# A minibinder against a Brevibacillus DUF4375 domain-containing protein

Target sequence: MREITTEALFHLYLDTLNSCGSYLRNASDDVVGYEVFEQFDIGVVSFFHESSLLRLLNAGLINTETMQRSSELRRLALELQKEDEWSLKALRTSTRWTTLLALADEIRSTINAE

Starting binder sequence: MSEEALESLRREFDALLSILEKNGISPEEIVKLFSELREIAKGMPPKQRRVVNAFYAAVLVPGFLEELLERVDEKSAEEFLSLLRSRA

Structure prediction before any mutation:
Amino acid sequence: MREITTEALFHLYLDTLNSCGSYLRNASDDVVGYEVFEQFDIGVVSFFHESSLLRLLNAGLINTETMQRSSELRRLALELQKEDEWSLKALRTSTRWTTLLALADEIRSTINAE
Amino acid sequence: MSEEALESLRREFDALLSILEKNGISPEEIVKLFSELREIAKGMPPKQRRVVNAFYAAVLVPGFLEELLERVDEKSAEEFLSLLRSRA
């Protein structure tokens, strides 16, 4: 009986989302290391998985648009990892990272407007 | 990581959780244990922190263990579980 509540899952989802954003472009190496390569990295696999997102949707904590964008954020993050762009250098210089960080900002803005 | 390594790590993780539950450790206490381990791991090298974070997520949201383990160093994960089992 280890399953957490949907409210707890939502807080972990929000923590994961907030570990990713355009603010990282100019953040210190230590901040990027912790936020992205430890927090976001692991959280995006689990708390942004389709099954987790469906739980949040069914509980009314996110809407369909937010779920779709969250799923896309996960897909982009995993793609960057597979293509060996999962590094501080890539985060600072890659246009694909700009797209990923902007998507996270957009998701956060959508949630705040609700 | 190979399918054999993933299966071995899954069995070790399940065995660890089974031992904790058999000893009367509640689900909430297991979550608290891994949360405390995550805090301790902040003082460790990135490979070890990543392992602890992966198992923390696996405890919180069941069903993603294999996907999370694909992201960690196999030897570091084996060492972590072995250490916890020796203390259980």
């Amino acid at each position: 009986m280890r399953e957490i509540t949907t409210e707890a899952l939502f807080h972990l989802y929000l923590d994961t989302l907030n570990s990713c954003g355009s603010y990282l472009r100019n953040a210190s190496d230590d901040v990027v290391g912790y936020e992205v390569f430890e927090q976001f990295d692991i959280g995006v696999v689990s708390f942004f998985h389709e099954s987790s997102l469906l739980r949040l949707l069914n509980a009314g904590l996110i809407n369909t648009e937010t779920m779709q964008r969250s799923s896309e954020l996960r897909r982009l993050a995993l793609e960057l990892q597979k293509e060996d762009e999962w590094s501080l250098k890539a985060l600072r210089t890659s246009t694909r990272w700009t797209t990923l960080l902007a998507l996270a900002d957009e998701i956060r803005s959508t949630i705040n407007a609700e | 990581m190979s399918e054999e390594a993933l299966e071995s790590l899954r069995r070790e993780f399940d065995a660890l959780l089974s031992i904790l539950e058999k000893n009367g450790i509640s689900p909430e206490e297991i979550v608290k244990l891994f949360s405390e381990l995550r805090e301790i791991a902040k003082g460790m090298p990135p490979k070890q922190r990543r392992v602890v974070n992966a198992f923390y997520a696996a405890v919180l949201v069941p069903g993603f263990l294999e996907e999370l383990l694909e992201r960690v160093d196999e030897k570091s994960a084996e060492e972590f579980l072995s250490l916890l089992r020796s203390r259980a």

The site ran from the target's N-terminal loop, around R2 and I4, across a helical surface bearing hydrophobic L12, I42, V45 and F47. Acidic E38 and D41 and polar H49 bordered it. All structures and effects described here came from a predictive model, and real binding may differ.

Each candidate was compared with the parent, the best design up to that point. Substitutions always refer to the 88-residue binder.

## The surface around target F47 and V45

The first candidate carried A5D+V61N. A5 had no steady contact, while V61 rested on target F47. As a result of the pair, predicted affinity decreased, and no reliable binding mode emerged. A polar amide may have been a poor neighbour for the aromatic ring, although A5D was not tested separately.

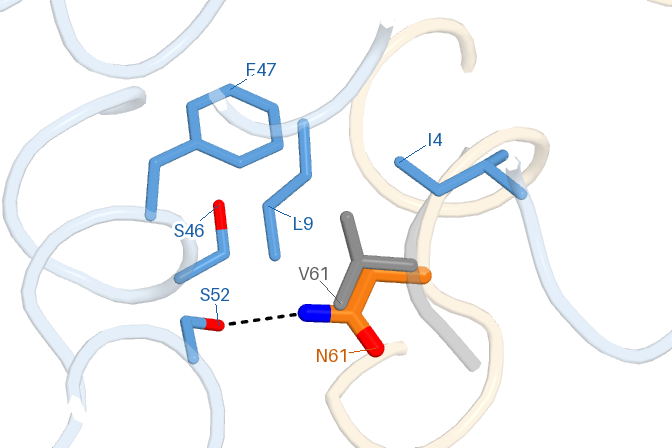
V61N near target S46 and F47, with the old side chain in gray, the new one in orange and target residues in blue. The close-ups each come from a single predicted structure, whose polar contacts are dashed; the text counts only contacts that most of the models share.

In A54G+A57K+R71Y, A54 had grazed target I42 and A57 had lain against target F47. R71 had formed a salt bridge with target D41, packed on V45 and hydrogen-bonded to Q81. On this prediction, the trio would make binding weaker. The complex could not be placed with confidence; lysine beside a hydrophobic ring and loss of the salt bridge were both plausible causes.

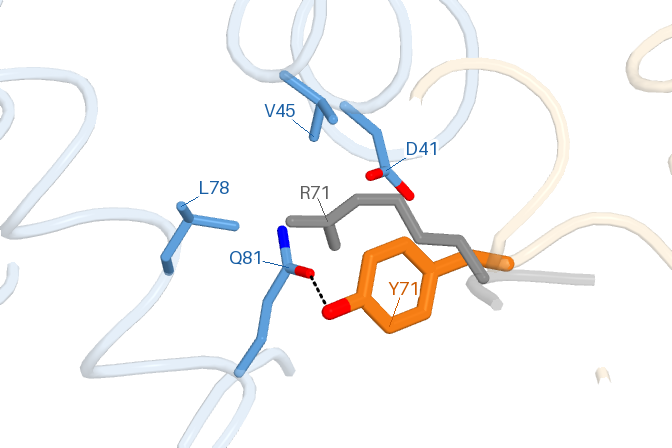
R71Y with target D41, V45, L78 and Q81.

A58K replaced an alanine that only brushed target R2. Here the substitution lowered predicted binding, again leaving the pose uncertain. Crowding or repulsion from R2 was possible, but no contacts were available to show it.

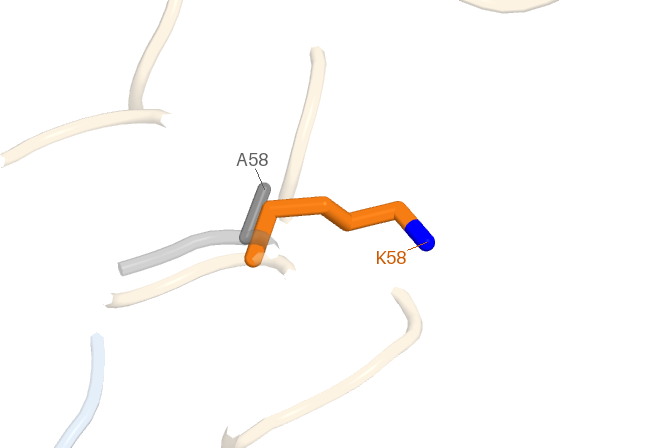
A58K, with no target residue close enough to be drawn.

F64W+L68T+R71H altered the binder's helix 4, where F64 had met target H49, L68 had covered target I42 and V45, and R71 had reached target D41, V45 and Q81. As a result of these substitutions, computed affinity fell. No dependable pose remained, perhaps because threonine and histidine offered the hydrophobic patch less cover.

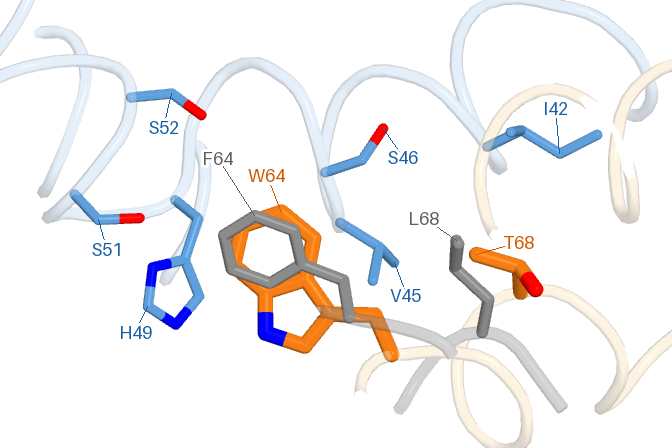
F64W+L68T with target I42, V45, S46 and H49.

## Around the target's N-terminal loop and L12

I25M changed a loop residue with no steady target contact. On this prediction, it would make binding about the same, so the starting design remained the parent. Methionine also stayed clear of the target, and the loss of binder L17's contact with target R2 apparently mattered little.

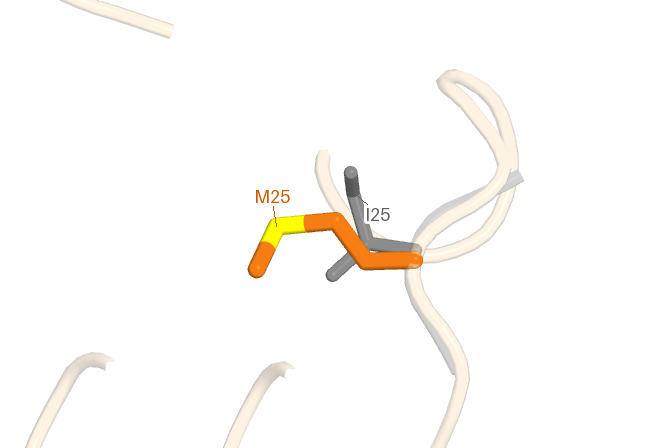
I25M, with the old binder laid onto the new pose and no target residue close enough to be drawn.

L60G removed a side chain that had packed against target I4, L12 and F47. Here the substitution raised predicted binding greatly, and the candidate became the parent. Glycine scarcely reached those residues, but binder P27 and E28 now settled on target I4, and L17 shifted from target R2 to M1. The leucine had probably acted as a spacer, keeping the binder's helix 2 from closing on the target's loop.

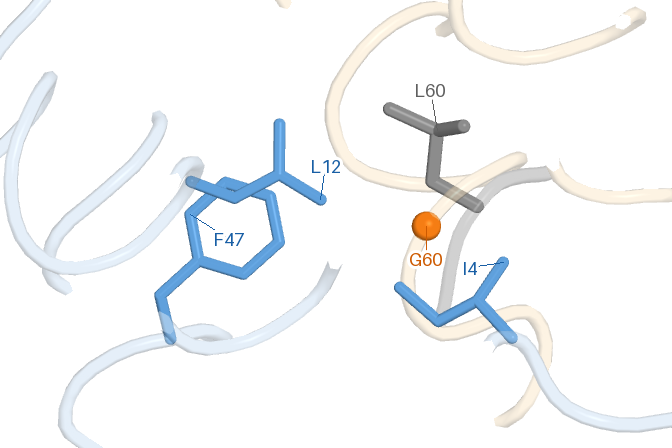
L60G with target I4, L12 and F47.

G60A+R71E put a methyl group where glycine had made only glancing contact, and reversed the charge of an arginine that touched target I42, V45 and Q81. As a result of the pair, modelled affinity decreased. A60 packed on target I4 while binder P27 and E28 lost it, and E71 found no steady partner. Either renewed crowding or an acid near target D41 could have been responsible.

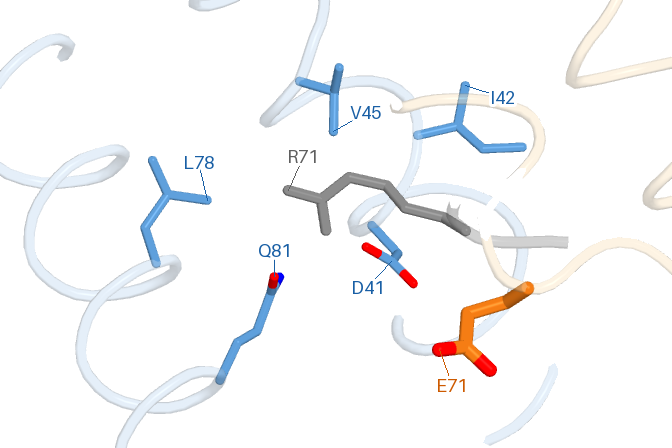
R71E with target D41, I42, V45 and Q81.

## The acidic edge and the H49 rim

In E21I+R50L+F64N, E21 had touched target M1, and F64 target S46 and H49. R50 had bonded to the backbone of target F37, packed on E38 and paired with D41. On this prediction, the set would make binding much weaker. I21 lost contact, L50 touched only target I42, and N64 kept only H49. Binder P27 and E28 also left target I4, so the damage probably had several sources.

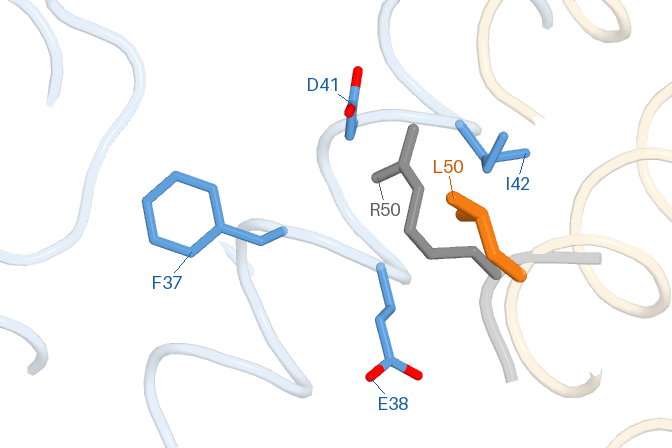
R50L with target F37, E38, D41 and I42.

In E3S+N53Y+L68I, binder E3 had no steady partner, N53 had bonded to the backbone of target E38 and touched I42, and L68 had covered target I42 and V45. Here the combination lowered predicted binding. Y53 hydrogen-bonded to target Y34 and packed broadly, but lacked the backbone bond, while I68 merely skimmed target I42 and S46. The added aromatic surface apparently did not repay those losses.

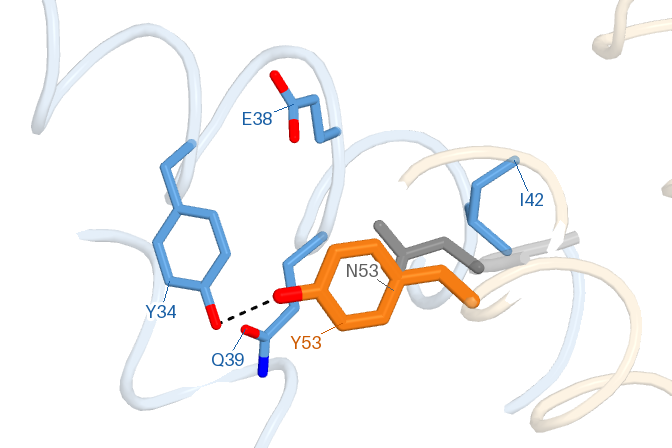
N53Y with target Y34, E38, Q39 and I42.

L17K+F64Y changed residues that had rested on target M1 and on target S46 and H49, respectively. As a result of the pair, expected affinity dropped sharply. Both kept their packing, and Y64 added hydrogen bonds to target H49 and S51, though binder E28 lost target I4. These contacts did not readily explain so large a fall.

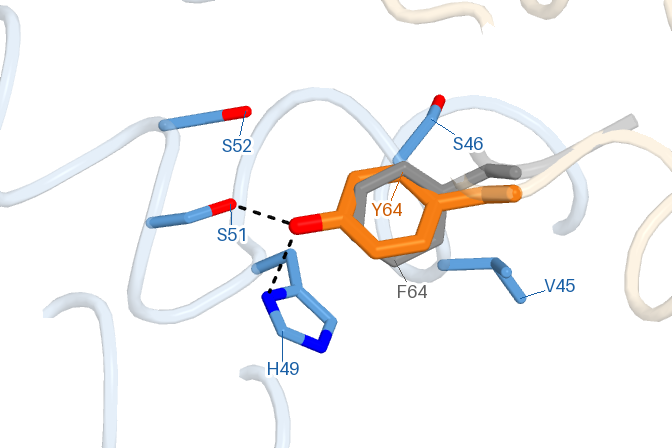
F64Y with target S46, H49 and S51.

## Helix 2 against target residues 2 to 5

P27H replaced a proline that had packed on target R2 and I4. On this prediction, it would make binding far weaker. Histidine bonded to the backbone of R2 but gave up the packing, and neighbouring binder E28 lost its hold on target I4 and T5. Proline's compact, rigid ring probably both fitted the loop and positioned its neighbour.

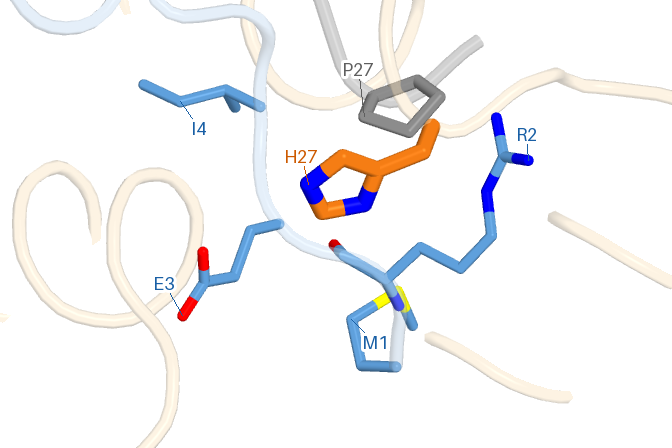
P27H with target M1, R2, E3 and I4.

I25M+E28D paired the noncontacting loop position with a glutamate that had formed a salt bridge to target R2, touched I4 and bonded to the T5 backbone. Here the pair raised predicted binding and was carried forward. M25 still made no steady contact. D28 gave up the salt bridge, kept the other interactions, and added packing and a side-chain hydrogen bond with target T5. Since I25M alone had been neutral in an earlier parent, the shorter acid was the likelier source of the gain.

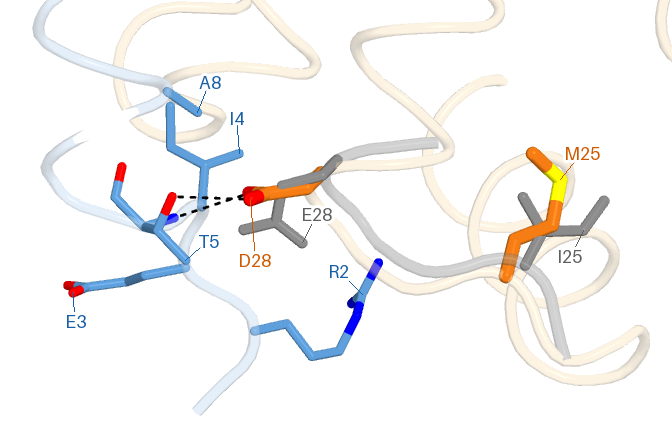
I25M+E28D, with target R2, I4, T5 and A8 drawn.

## The polar borders of the site

R50N removed the arginine that had bonded to the backbone of target F37 and paired with D41. As a result of this substitution, predicted affinity roughly held, and the parent was retained. N50 barely reached target E38 and I42, and binder R49 and N53 lost contacts too. The salt bridge therefore seemed dispensable, perhaps because water competed for these charged groups.

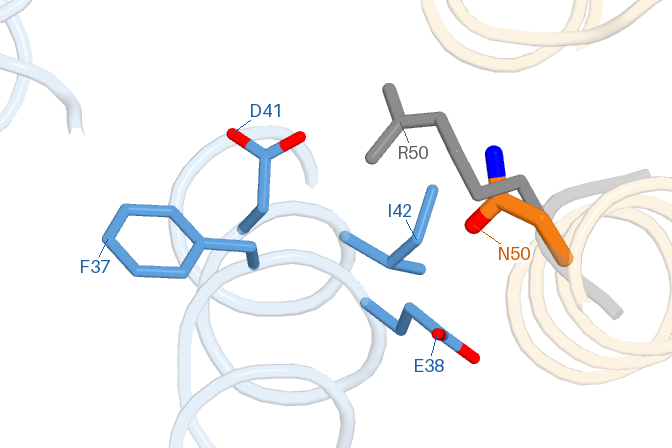
R50N with target F37, E38, D41 and I42.

F64Q exchanged the ring lying on target S46 and H49 for a flexible amide. On this prediction, it would make binding stronger, and it entered the parent. Q64 preserved both contacts and hydrogen-bonded to H49, although binder R49 and R50 lost some interactions. Glutamine may have combined the reach that asparagine lacked with less bulk than tyrosine or tryptophan, but those had been tried only alongside other substitutions.

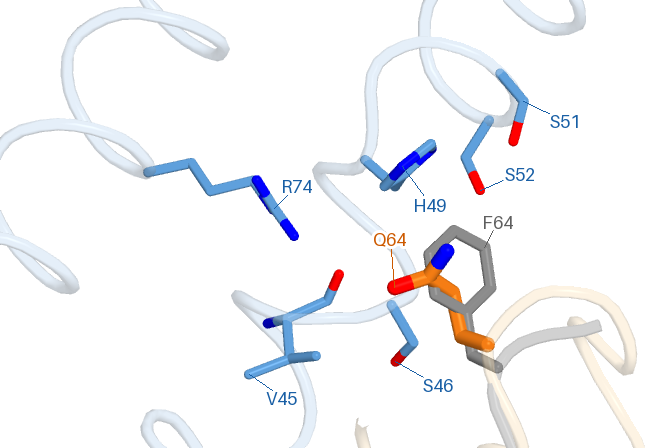
F64Q with target S46, H49 and S51.

## Target T5, L12 and Q39

In D28R+R38H+Y56L, D28 had gripped target I4 and T5, R38 had brushed target Y34 and Q39, and Y56 had packed on target L12. Here the trio lowered predicted binding steeply. R28 hardly touched T5, H38 had no steady contact, and L56 only grazed L12. Binder P27 lost packing as well. Losing the aspartate's hydrogen bonds was a likely cause, though it was not isolated.

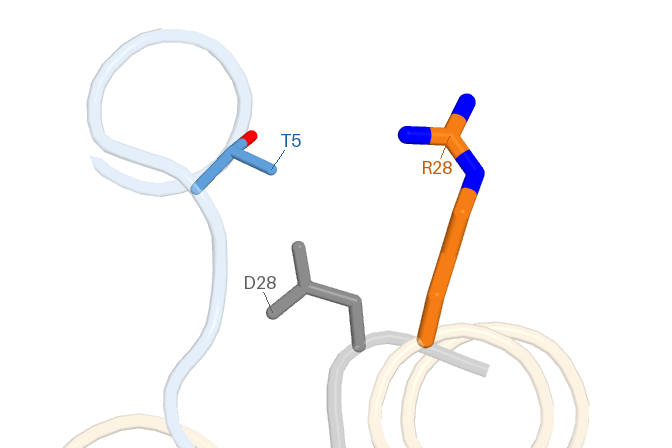
D28R with target T5, the old binder laid onto the new pose.

L16Y+R38K+Y56H changed noncontacting L16, along with R38 near target Y34 and Q39, and Y56 on target L12. As a result of the set, computed affinity increased, and all three were kept. Y16 made no steady contact, K38 hydrogen-bonded to target Q39, and H56 lightly touched target L12 and F47. Binder V31 gained target I4, and N53 gained a bond to the backbone of target E38. The lysine's bond or a closer fit around the smaller histidine may have helped; neither could be credited alone.

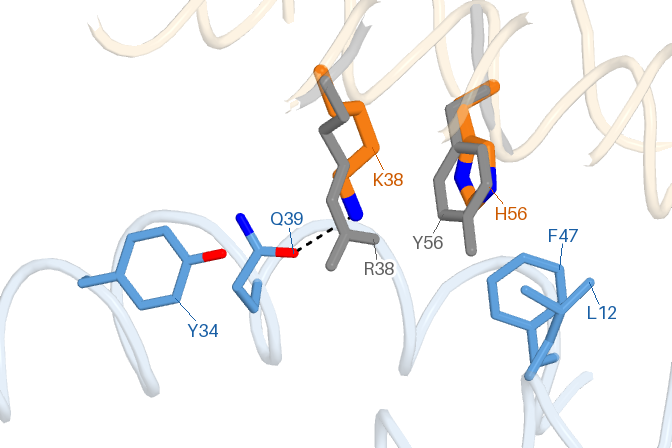
R38K+Y56H with target L12, Y34, Q39 and F47.

## The assembled interface

That candidate, L16Y+I25M+E28D+R38K+Y56H+L60G+F64Q relative to the start, was the best overall. It had a confidently modelled interface and was predicted to bind far better than the starting design.

Final sequence: MSEEALESLRREFDAYLSILEKNGMSPDEIVKLFSELKEIAKGMPPKQRRVVNAFHAAVGVPGQLEELLERVDEKSAEEFLSLLRSRA

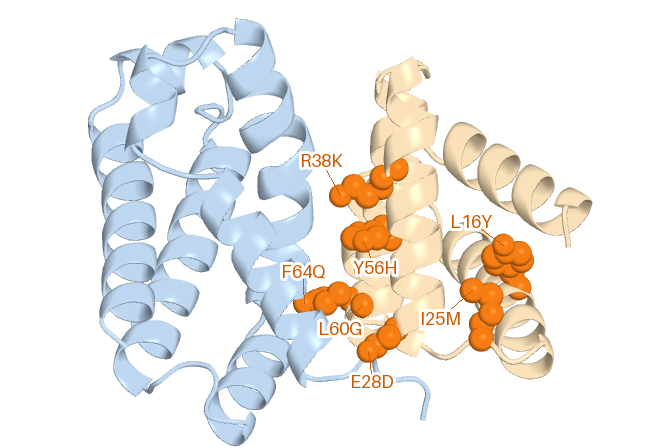
The final complex, with the target in pale blue, the binder in pale orange and side chains that differ from the start as orange spheres.

The predictions favored a close fit to the target's N-terminal loop: glycine at binder position 60 to leave room, P27 and V31 against target I4, and a short acid at 28 bonding to target T5. Small or aliphatic side chains suited the hydrophobic centre, with A57 and V61 on target F47 and L68 on target I42 and V45. Along the borders, the model favored Q64 at target H49 and retained N53 at the target E38 backbone, K38 at target Q39 and R71 at target Q81. R49 and R50 paired with target E38 and D41, though R50 appeared replaceable.

The predictions disfavored leucine at 60, histidine at 27 and lysine at 58. Evidence from combined substitutions also argued, less directly, against arginine at 28, polar groups at 57 and 61, and replacing L68 or R71. Extra hydrogen bonds did not reliably improve predicted binding, especially when packing on target I4 was lost.